Designing a minibinder against ClpS

The target is the ATP-dependent Clp protease adapter protein ClpS from Actinomycetes.

Target sequence: MTQPTSSPAPSEEQTSAPSWRTVVHDDPINLMSYVAWVFESYFGFDAMTANRLMMEVHTRGRAVVSSGSREAMETDVQAMHTYGLLATIEGDS

Starting binder sequence: MSAEEIAEKLRRILERVPRENRWEIKREVRRLHREVMPLISDEEDAEEISYLIFIIAEYYMQQTGRGYREAERLFRRLRRALRRALQ

In silico complex, binder last:
């Protein structure tokens, strides 16, 4: 069974729906404080969560910052690009 | 690895910023971070040291007198945190 369902659950059995993810990648230009501020401002994270994700971007080179439907994640990726961050969409396949 | 050895490795990596690609320097900083984190058992110390490593790199990449001065202050803090964490 392929991805037959709506944006929340395009899959087969009782499986968790396939989900798409917005991934922010490290870059040598944007300040750590700016990245954390973007995460707070766009996603509404509290400061602790925003800083943890910002540090994950640096320590691991990337961080998953949201998950959901493909369309929602494409919107989030576009928003990250508008803020000047490097971001890509990633699916479960 | 001692606190001084780690701080010296970080400094040597960052001194190449004017001459080398910033992406390559960031990769080397991340590699050093991966080498250091297993040496630190206390989670709060690990979080502080992780932050210090990357913020020092950020100040160095500004390539300004103010950035270098701030980085030097943070290097002193980094050495102190490492000495405490690696006892």
């Amino acid at each position: 069974m392929t991805q037959p369902t709506s944006s929340p659950a395009p899959s087969e059995e009782q499986t968790s729906a396939p989900s798409w993810r917005t991934v922010v990648h490290d870059d040598p230009i944007n300040l750590m404080s700016y990245v954390a501020w973007v995460f707070e401002s766009y996603f509404g994270f509290d400061a602790m969560t925003a800083n943890r994700l910002m540090m994950e971007v640096h320590t691991r080179g990337r961080a998953v910052v949201s998950s959901g439907s493909r369309e929602a994640m494409e919107t989030d990726v576009q928003a990250m690009h508008t803020y000047g961050l490097l971001a890509t969409i990633e699916g479960d396949s | 690895m001692s606190a001084e050895e780690i701080a010296e490795k970080l400094r040597r990596i960052l001194e190449r910023v004017p001459r080398e690609n910033r992406w390559e320097i960031k990769r080397e900083v991340r590699r050093l971070h991966r080498e250091v984190m297993p040496l630190i058992s206390d989670e709060e110390d690990a979080e502080e040291i992780s932050y210090l490593i990357f913020i020092i790199a950020e100040y160095y990449m500004q390539q300004t007198g103010r950035g270098y001065r701030e980085a030097e202050r943070l290097f002193r803090r980094l050495r102190r945190a490492l000495r405490r964490a690696l006892q």

All structures and binding outcomes here are computed predictions, not measurements.

What happens if the starting binder takes Ile55 to Ala, Glu58 to Asp and Gln62 to Glu in helix 3, with Ala81 to Val in helix 4? The modelled interface deteriorates sharply. Originally, binder Ile55 and Glu58 both rest against target Met32, and Glu58 also meets target Leu31 and hydrogen-bonds to the Met32 backbone. The other two positions make no lasting contact. The variant cannot be placed reliably on the target, perhaps because the shorter side chains at 55 and 58 no longer reach it, though no single mutation can be blamed.

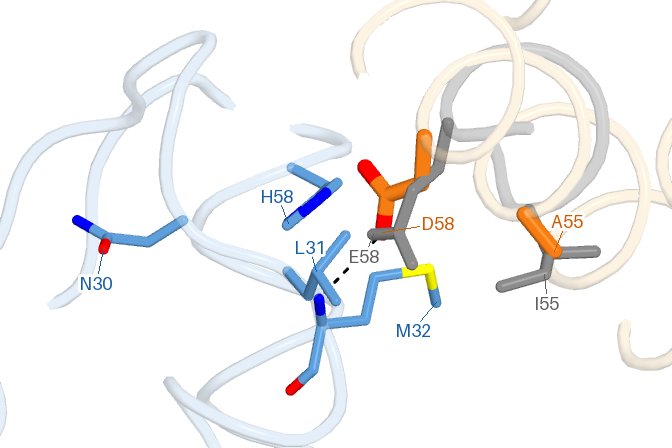
Binder Glu58 to Asp and Ile55 to Ala near target Asn30, Leu31, Met32 and His58, with old side chains gray, new ones orange and target residues blue. In every panel, a dashed line is a polar contact in that particular model; the text goes by what most predictions agree on, which may be fewer bonds.

What about a larger side chain, Ile55 to Tyr, on its own? This is predicted to weaken binding greatly relative to the start. Isoleucine fits against target Met32, whereas tyrosine leaves the binder without a dependable docking position. A plausible reading is that the long, rigid ring crowds a space suited to a compact hydrophobic group.

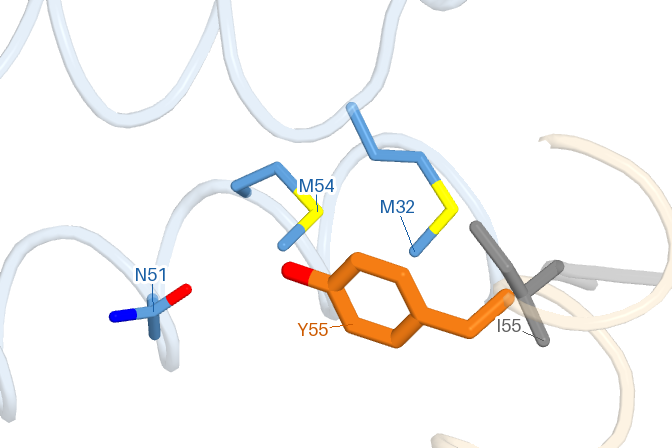
Binder Ile55 to Tyr near target Met32, Asn51 and Met54.

How does the starting binder respond to Lys26 to Glu and His33 to Trp in helix 2, plus Tyr51 to Asn and Ile55 to Lys in helix 3? Its modelled interface deteriorates severely, and no convincing complex emerges. Binder Lys26 normally forms a salt bridge with target Asp26 and a hydrogen bond to target His58, so glutamate would set one negative charge against another. Binder His33 lies against target Thr59, while binder Tyr51 and Ile55 cover target Met32, a greasy side chain that probably suits neither asparagine nor lysine.

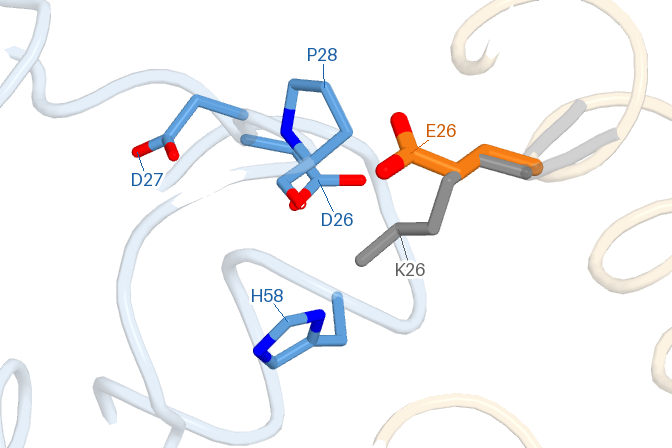
Binder Lys26 to Glu, overlaid on the earlier design's pose, near target Asp26, Asp27, Pro28 and His58.

And if the start receives His33 to Tyr in helix 2 and Ser50 to Ala in helix 3? The modelled interface improves, making this the best design so far. Tyrosine leans on target Thr59 as histidine does, and alanine, like serine, only grazes target Met55. Elsewhere, binder Lys26 gains a hydrogen bond to the backbone of target Asp27, while binder Arg30 stops packing against target Arg60. The larger ring may cover the threonine better, and alanine generally stabilizes helices, but their effects cannot be separated. Both mutations carry forward.

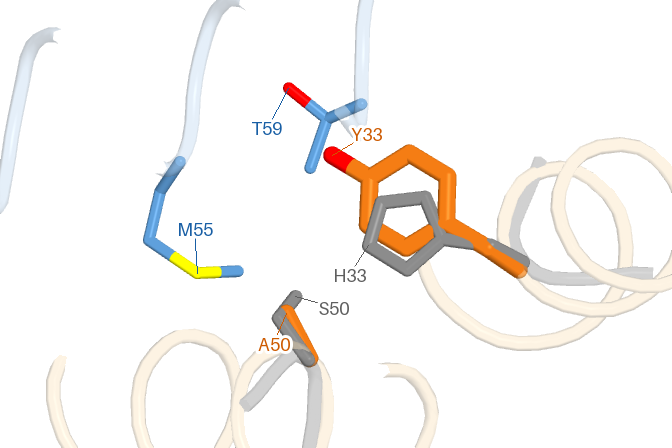
Binder His33 to Tyr and Ser50 to Ala near target Met55 and Thr59.

Building on that design, what do Lys26 to Arg in helix 2 and Phe54 to Asp in helix 3 do? They are predicted to weaken binding substantially, leaving the binder's placement uncertain. Arginine keeps the positive charge that pairs with target Asp26, although its shape differs. Aspartate is the more drastic change, since it puts a small charged group where the binder's ring nestles among target Met32, His58 and Thr59. That makes it the likelier cause, without clearing the arginine.

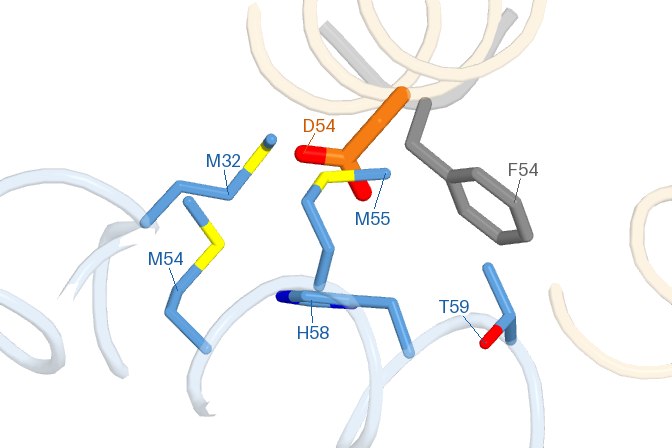
Binder Phe54 to Asp, overlaid on the earlier design's pose, near target Met32, Met54, Met55, His58 and Thr59.

What follows from Trp23 to Ile, Lys26 to Asn and Tyr33 to Thr in helix 2, together with Tyr51 to Ile in helix 3? The modelled interface deteriorates by a wide margin. In the best design so far, binder Trp23 spreads over target Asp26, Asp27, Pro28 and Leu86, while the two tyrosines touch target Thr59 and Met32. This variant shrinks all three aromatic side chains and removes the lysine's charge beside target Asp26. The combined losses may explain why it finds no settled position.

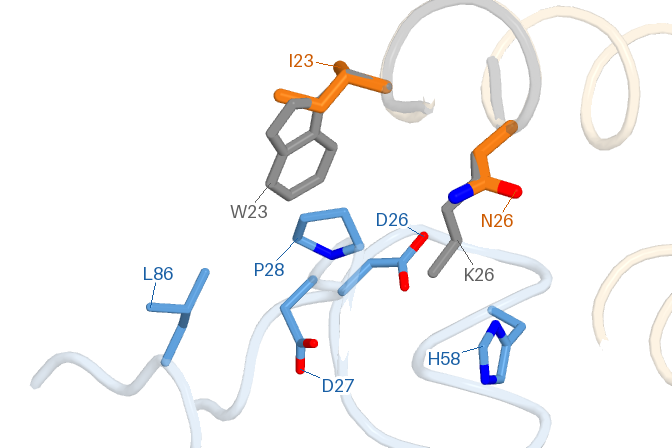
Binder Lys26 to Asn and Trp23 to Ile, overlaid on the earlier design's pose, near target Asp26, Asp27, Pro28, His58 and Leu86.

How does a lone mutation in helix 3, Ala46 to Leu, fare? It is predicted to strengthen binding and joins the best design so far. Neither alanine nor leucine touches the target consistently. Elsewhere, binder Arg30 picks up contact with target Gly61, and binder Trp23 loses contact with target Asp26. These shifts do not clearly explain the gain.

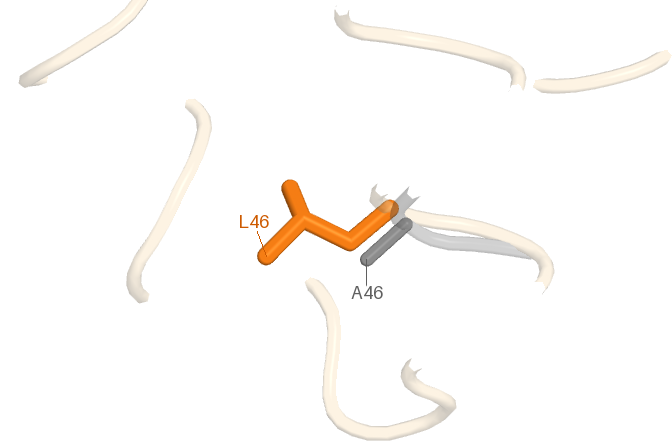
Binder Ala46 to Leu, with no target residue close enough to draw.

What if Tyr33 to His and Arg34 to Glu in helix 2 come with Phe54 to Trp in helix 3 and Arg66 to Glu in helix 4? The modelled interface deteriorates greatly, with no trustworthy bound arrangement. Beforehand, binder Arg34 only brushes target Thr59 and Arg60, and binder Arg66 has no regular partner on the target. Histidine at binder position 33 is already compatible with target Thr59 in the starting design. Suspicion therefore falls on tryptophan, which may be too bulky for phenylalanine's place among target Met32, His58 and Thr59, though it is not tested alone.

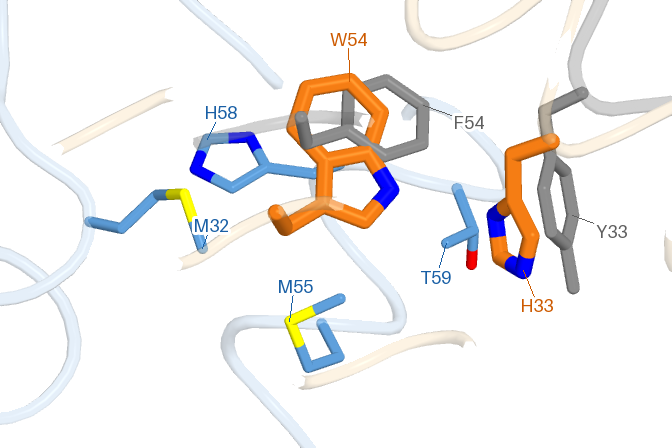
Binder Phe54 to Trp and Tyr33 to His near target Met32, Met55, His58 and Thr59.

Where do Lys26 to Phe in helix 2 and Ala50 to His in helix 3 lead? The pair is predicted to weaken binding severely, and the docking becomes unreliable. Phenylalanine cannot reproduce the lysine's salt bridge to target Asp26, or its hydrogen bonds to target His58 and the Asp27 backbone. Histidine may also crowd the spot where alanine skims target Met55 and Thr59.

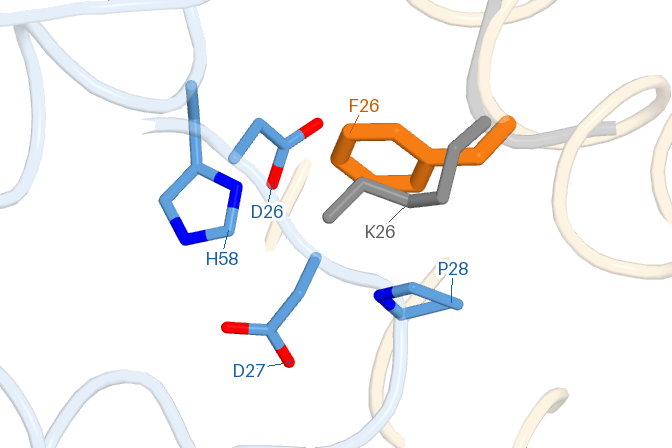
Binder Lys26 to Phe, overlaid on the earlier design's pose, near target Asp26, Asp27, Pro28 and His58.

What would you expect from Trp23 to Val in helix 2 and Glu58 to Phe in helix 3? The modelled interface deteriorates drastically, and the binder has no well-defined seat. Valine is probably too small to span target Asp27, Pro28 and Leu86 as tryptophan does. Phenylalanine might seem a match for the hydrophobic target residues Leu31 and Met32, but it cannot supply glutamate's hydrogen bond to the backbone there. Either loss could matter.

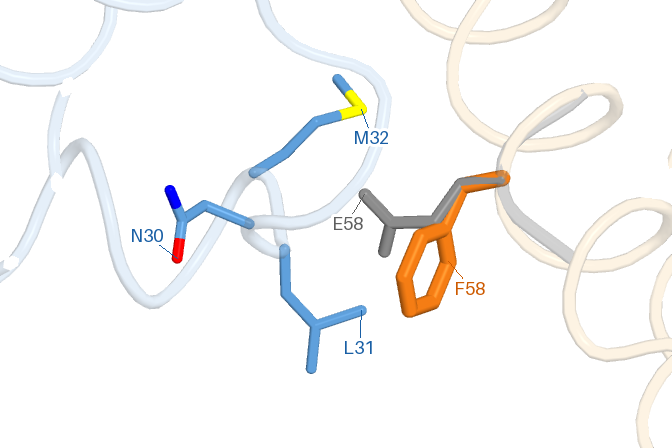
Binder Glu58 to Phe, overlaid on the earlier design's pose, near target Asn30, Leu31 and Met32.

How about Ser2 to Thr in the binder's opening loop, with Arg66 to Glu in helix 4? Predicted binding is essentially unchanged, and neither mutation is kept. Neither position engages the target steadily, before or after. This suggests that Arg66 to Glu is not what harms the earlier variant containing it.

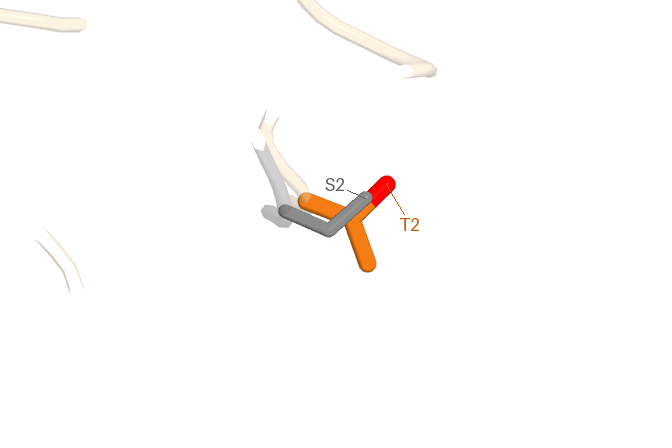
Binder Ser2 to Thr, with no target residue close enough to draw.

What comes of Ala7 to Val in helix 1, Arg34 to Glu and Met37 to Glu in helix 2, and Met61 to Phe in helix 3? The modelled interface improves, and all four enter the best design so far. Binder Glu37 forms a salt bridge with target Arg60, where methionine has no lasting contact. Binder Phe61 settles against target Pro28, which the methionine it replaces only grazes. Binder Glu34 still brushes target Thr59 but no longer Arg60, and binder position 7 stays out of the interface. Better charge matching around target Arg60 and ring packing against the proline are both plausible reasons, but neither is isolated.

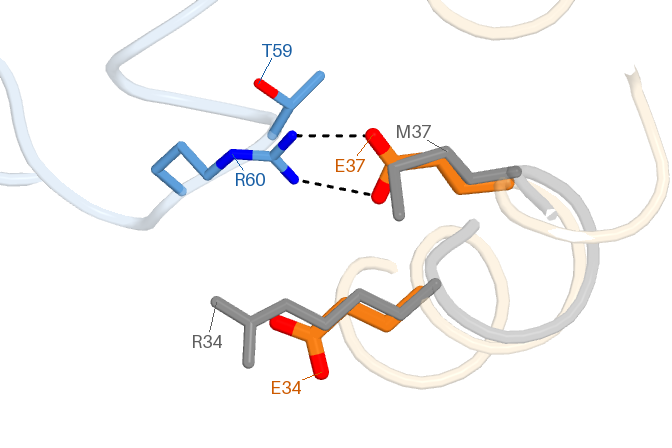
Binder Arg34 to Glu and Met37 to Glu near target Thr59 and Arg60.

From there, what is the effect of Glu34 to Asp in helix 2 and Glu58 to Tyr in helix 3? The variant is predicted to weaken binding greatly and yields no credible placement. Binder Glu34 has only a glancing contact with target Thr59 to lose. Binder Glu58 lies along target Leu31 and Met32 and hydrogen-bonds to the latter's backbone, so its replacement looks the more probable cause.

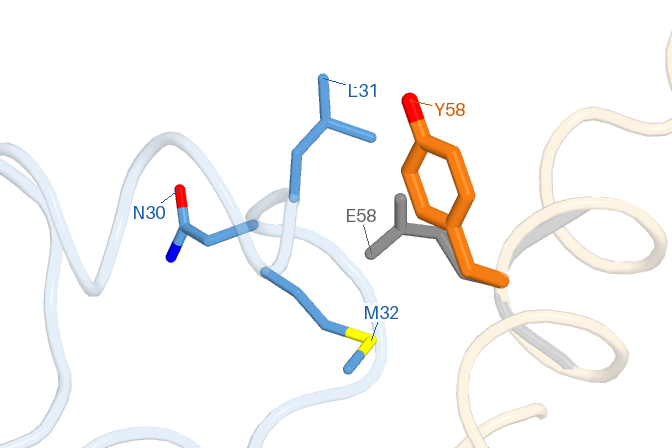
Binder Glu58 to Tyr, overlaid on the earlier design's pose, near target Asn30, Leu31 and Met32.

What if two neighbors in helix 2 change together, Arg22 to Tyr and Trp23 to Gly? The modelled interface deteriorates sharply. Tyrosine preserves arginine's contact with target Pro28, but glycine hardly reaches that proline and gives up tryptophan's contacts with target Asp27 and Leu86. Binder Phe61 also comes away from target Pro28. The missing tryptophan ring probably accounts for much of this, and glycine may loosen the helix too.

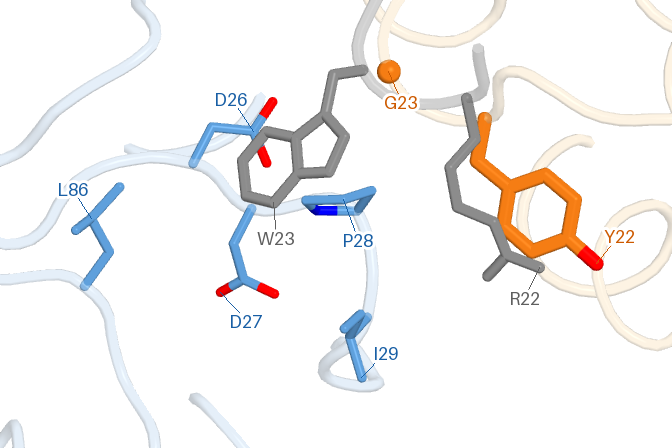
Binder Trp23 to Gly and Arg22 to Tyr near target Asp26, Asp27, Pro28, Ile29 and Leu86.

What does Lys26 to Trp in helix 2 do by itself? It is predicted to weaken binding, though less drastically than the other losses so far. Tryptophan lies against target Asp26, Asp27, Pro28 and His58, and even hydrogen-bonds to Asp26. Gone, however, are the lysine's salt bridge and its hydrogen bonds to target His58 and the Asp27 backbone. Broader packing apparently cannot make up for a well-placed charged group at this acidic loop.

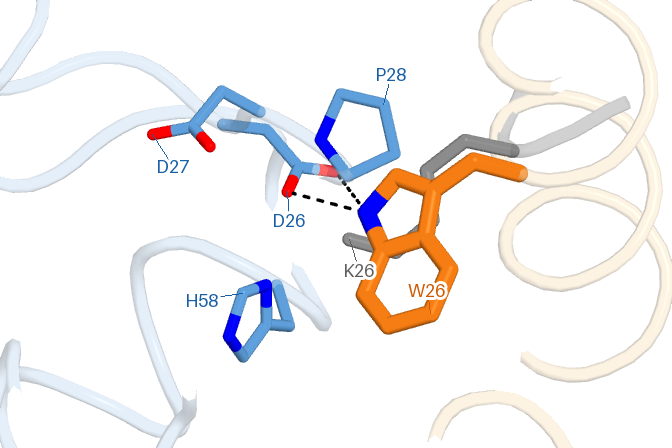
Binder Lys26 to Trp near target Asp26, Asp27, Pro28 and His58.

And how does Val36 to Ile in helix 2 fare alongside Glu58 to Tyr in helix 3? The modelled interface deteriorates greatly. Binder position 36 has no consistent target contact with either side chain. Binder Tyr58 still touches target Leu31, but loses both the packing against target Met32 and the hydrogen bond to its backbone. Every variant replacing Glu58, whether with Asp, Phe or Tyr, fares badly. This suggests that both its reach and its carboxylate matter, although each variant carries other mutations.

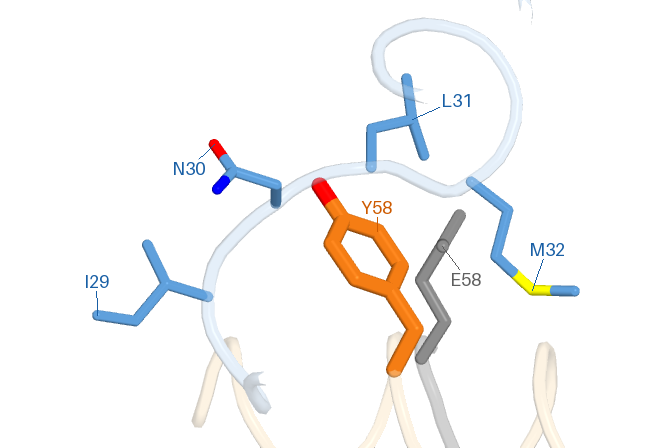
Binder Glu58 to Tyr near target Ile29, Asn30, Leu31 and Met32.

The best design overall combines Ala7 to Val, His33 to Tyr, Arg34 to Glu, Met37 to Glu, Ala46 to Leu, Ser50 to Ala and Met61 to Phe. Its interface is modelled with confidence, and it is predicted to bind far better than the start.

Final binder sequence: MSAEEIVEKLRRILERVPRENRWEIKREVRRLYEEVEPLISDEEDLEEIAYLIFIIAEYYFQQTGRGYREAERLFRRLRRALRRALQ

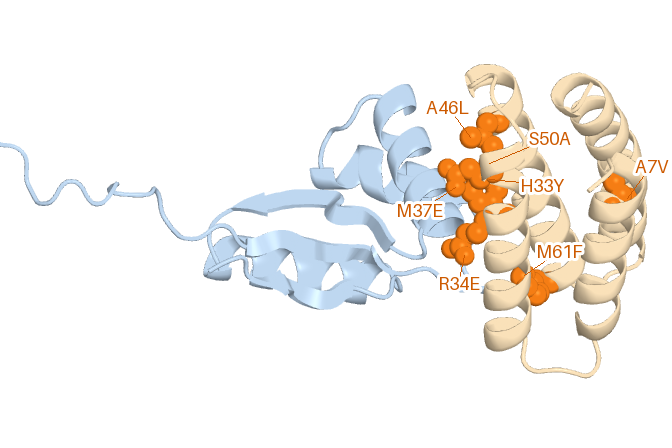
The whole final complex, with the target pale blue, the binder pale orange and side chains that differ from the start as orange spheres.

So what does ClpS want from a binder? The predictions favor a face built from helices 2 and 3. At the target loop holding Asp26, Asp27 and Pro28, they favor positive charge from binder Lys26 and Arg30, both paired with target Asp26. Beside these sits the broad ring of binder Trp23, which shares target Pro28 with binder Arg22 and Phe61.

Around target Met32, the predictions favor hydrophobic cover from binder Tyr51, Phe54 and Ile55, with binder Glu58 reaching the target backbone. Along the target helix bearing Thr59 and Arg60, the favored design offers an aromatic ring at binder position 33 and an acidic side chain at 37, though both arrive with other mutations.

The predictions argue against removing the positive charge at binder position 26, shrinking Trp23 or replacing Glu58. They also disfavor variants with charge or extra bulk at binder positions 54 and 55. Of these warnings, only those against Ile55 to Tyr and Lys26 to Trp rest on single mutations; the rest are inferred from combinations.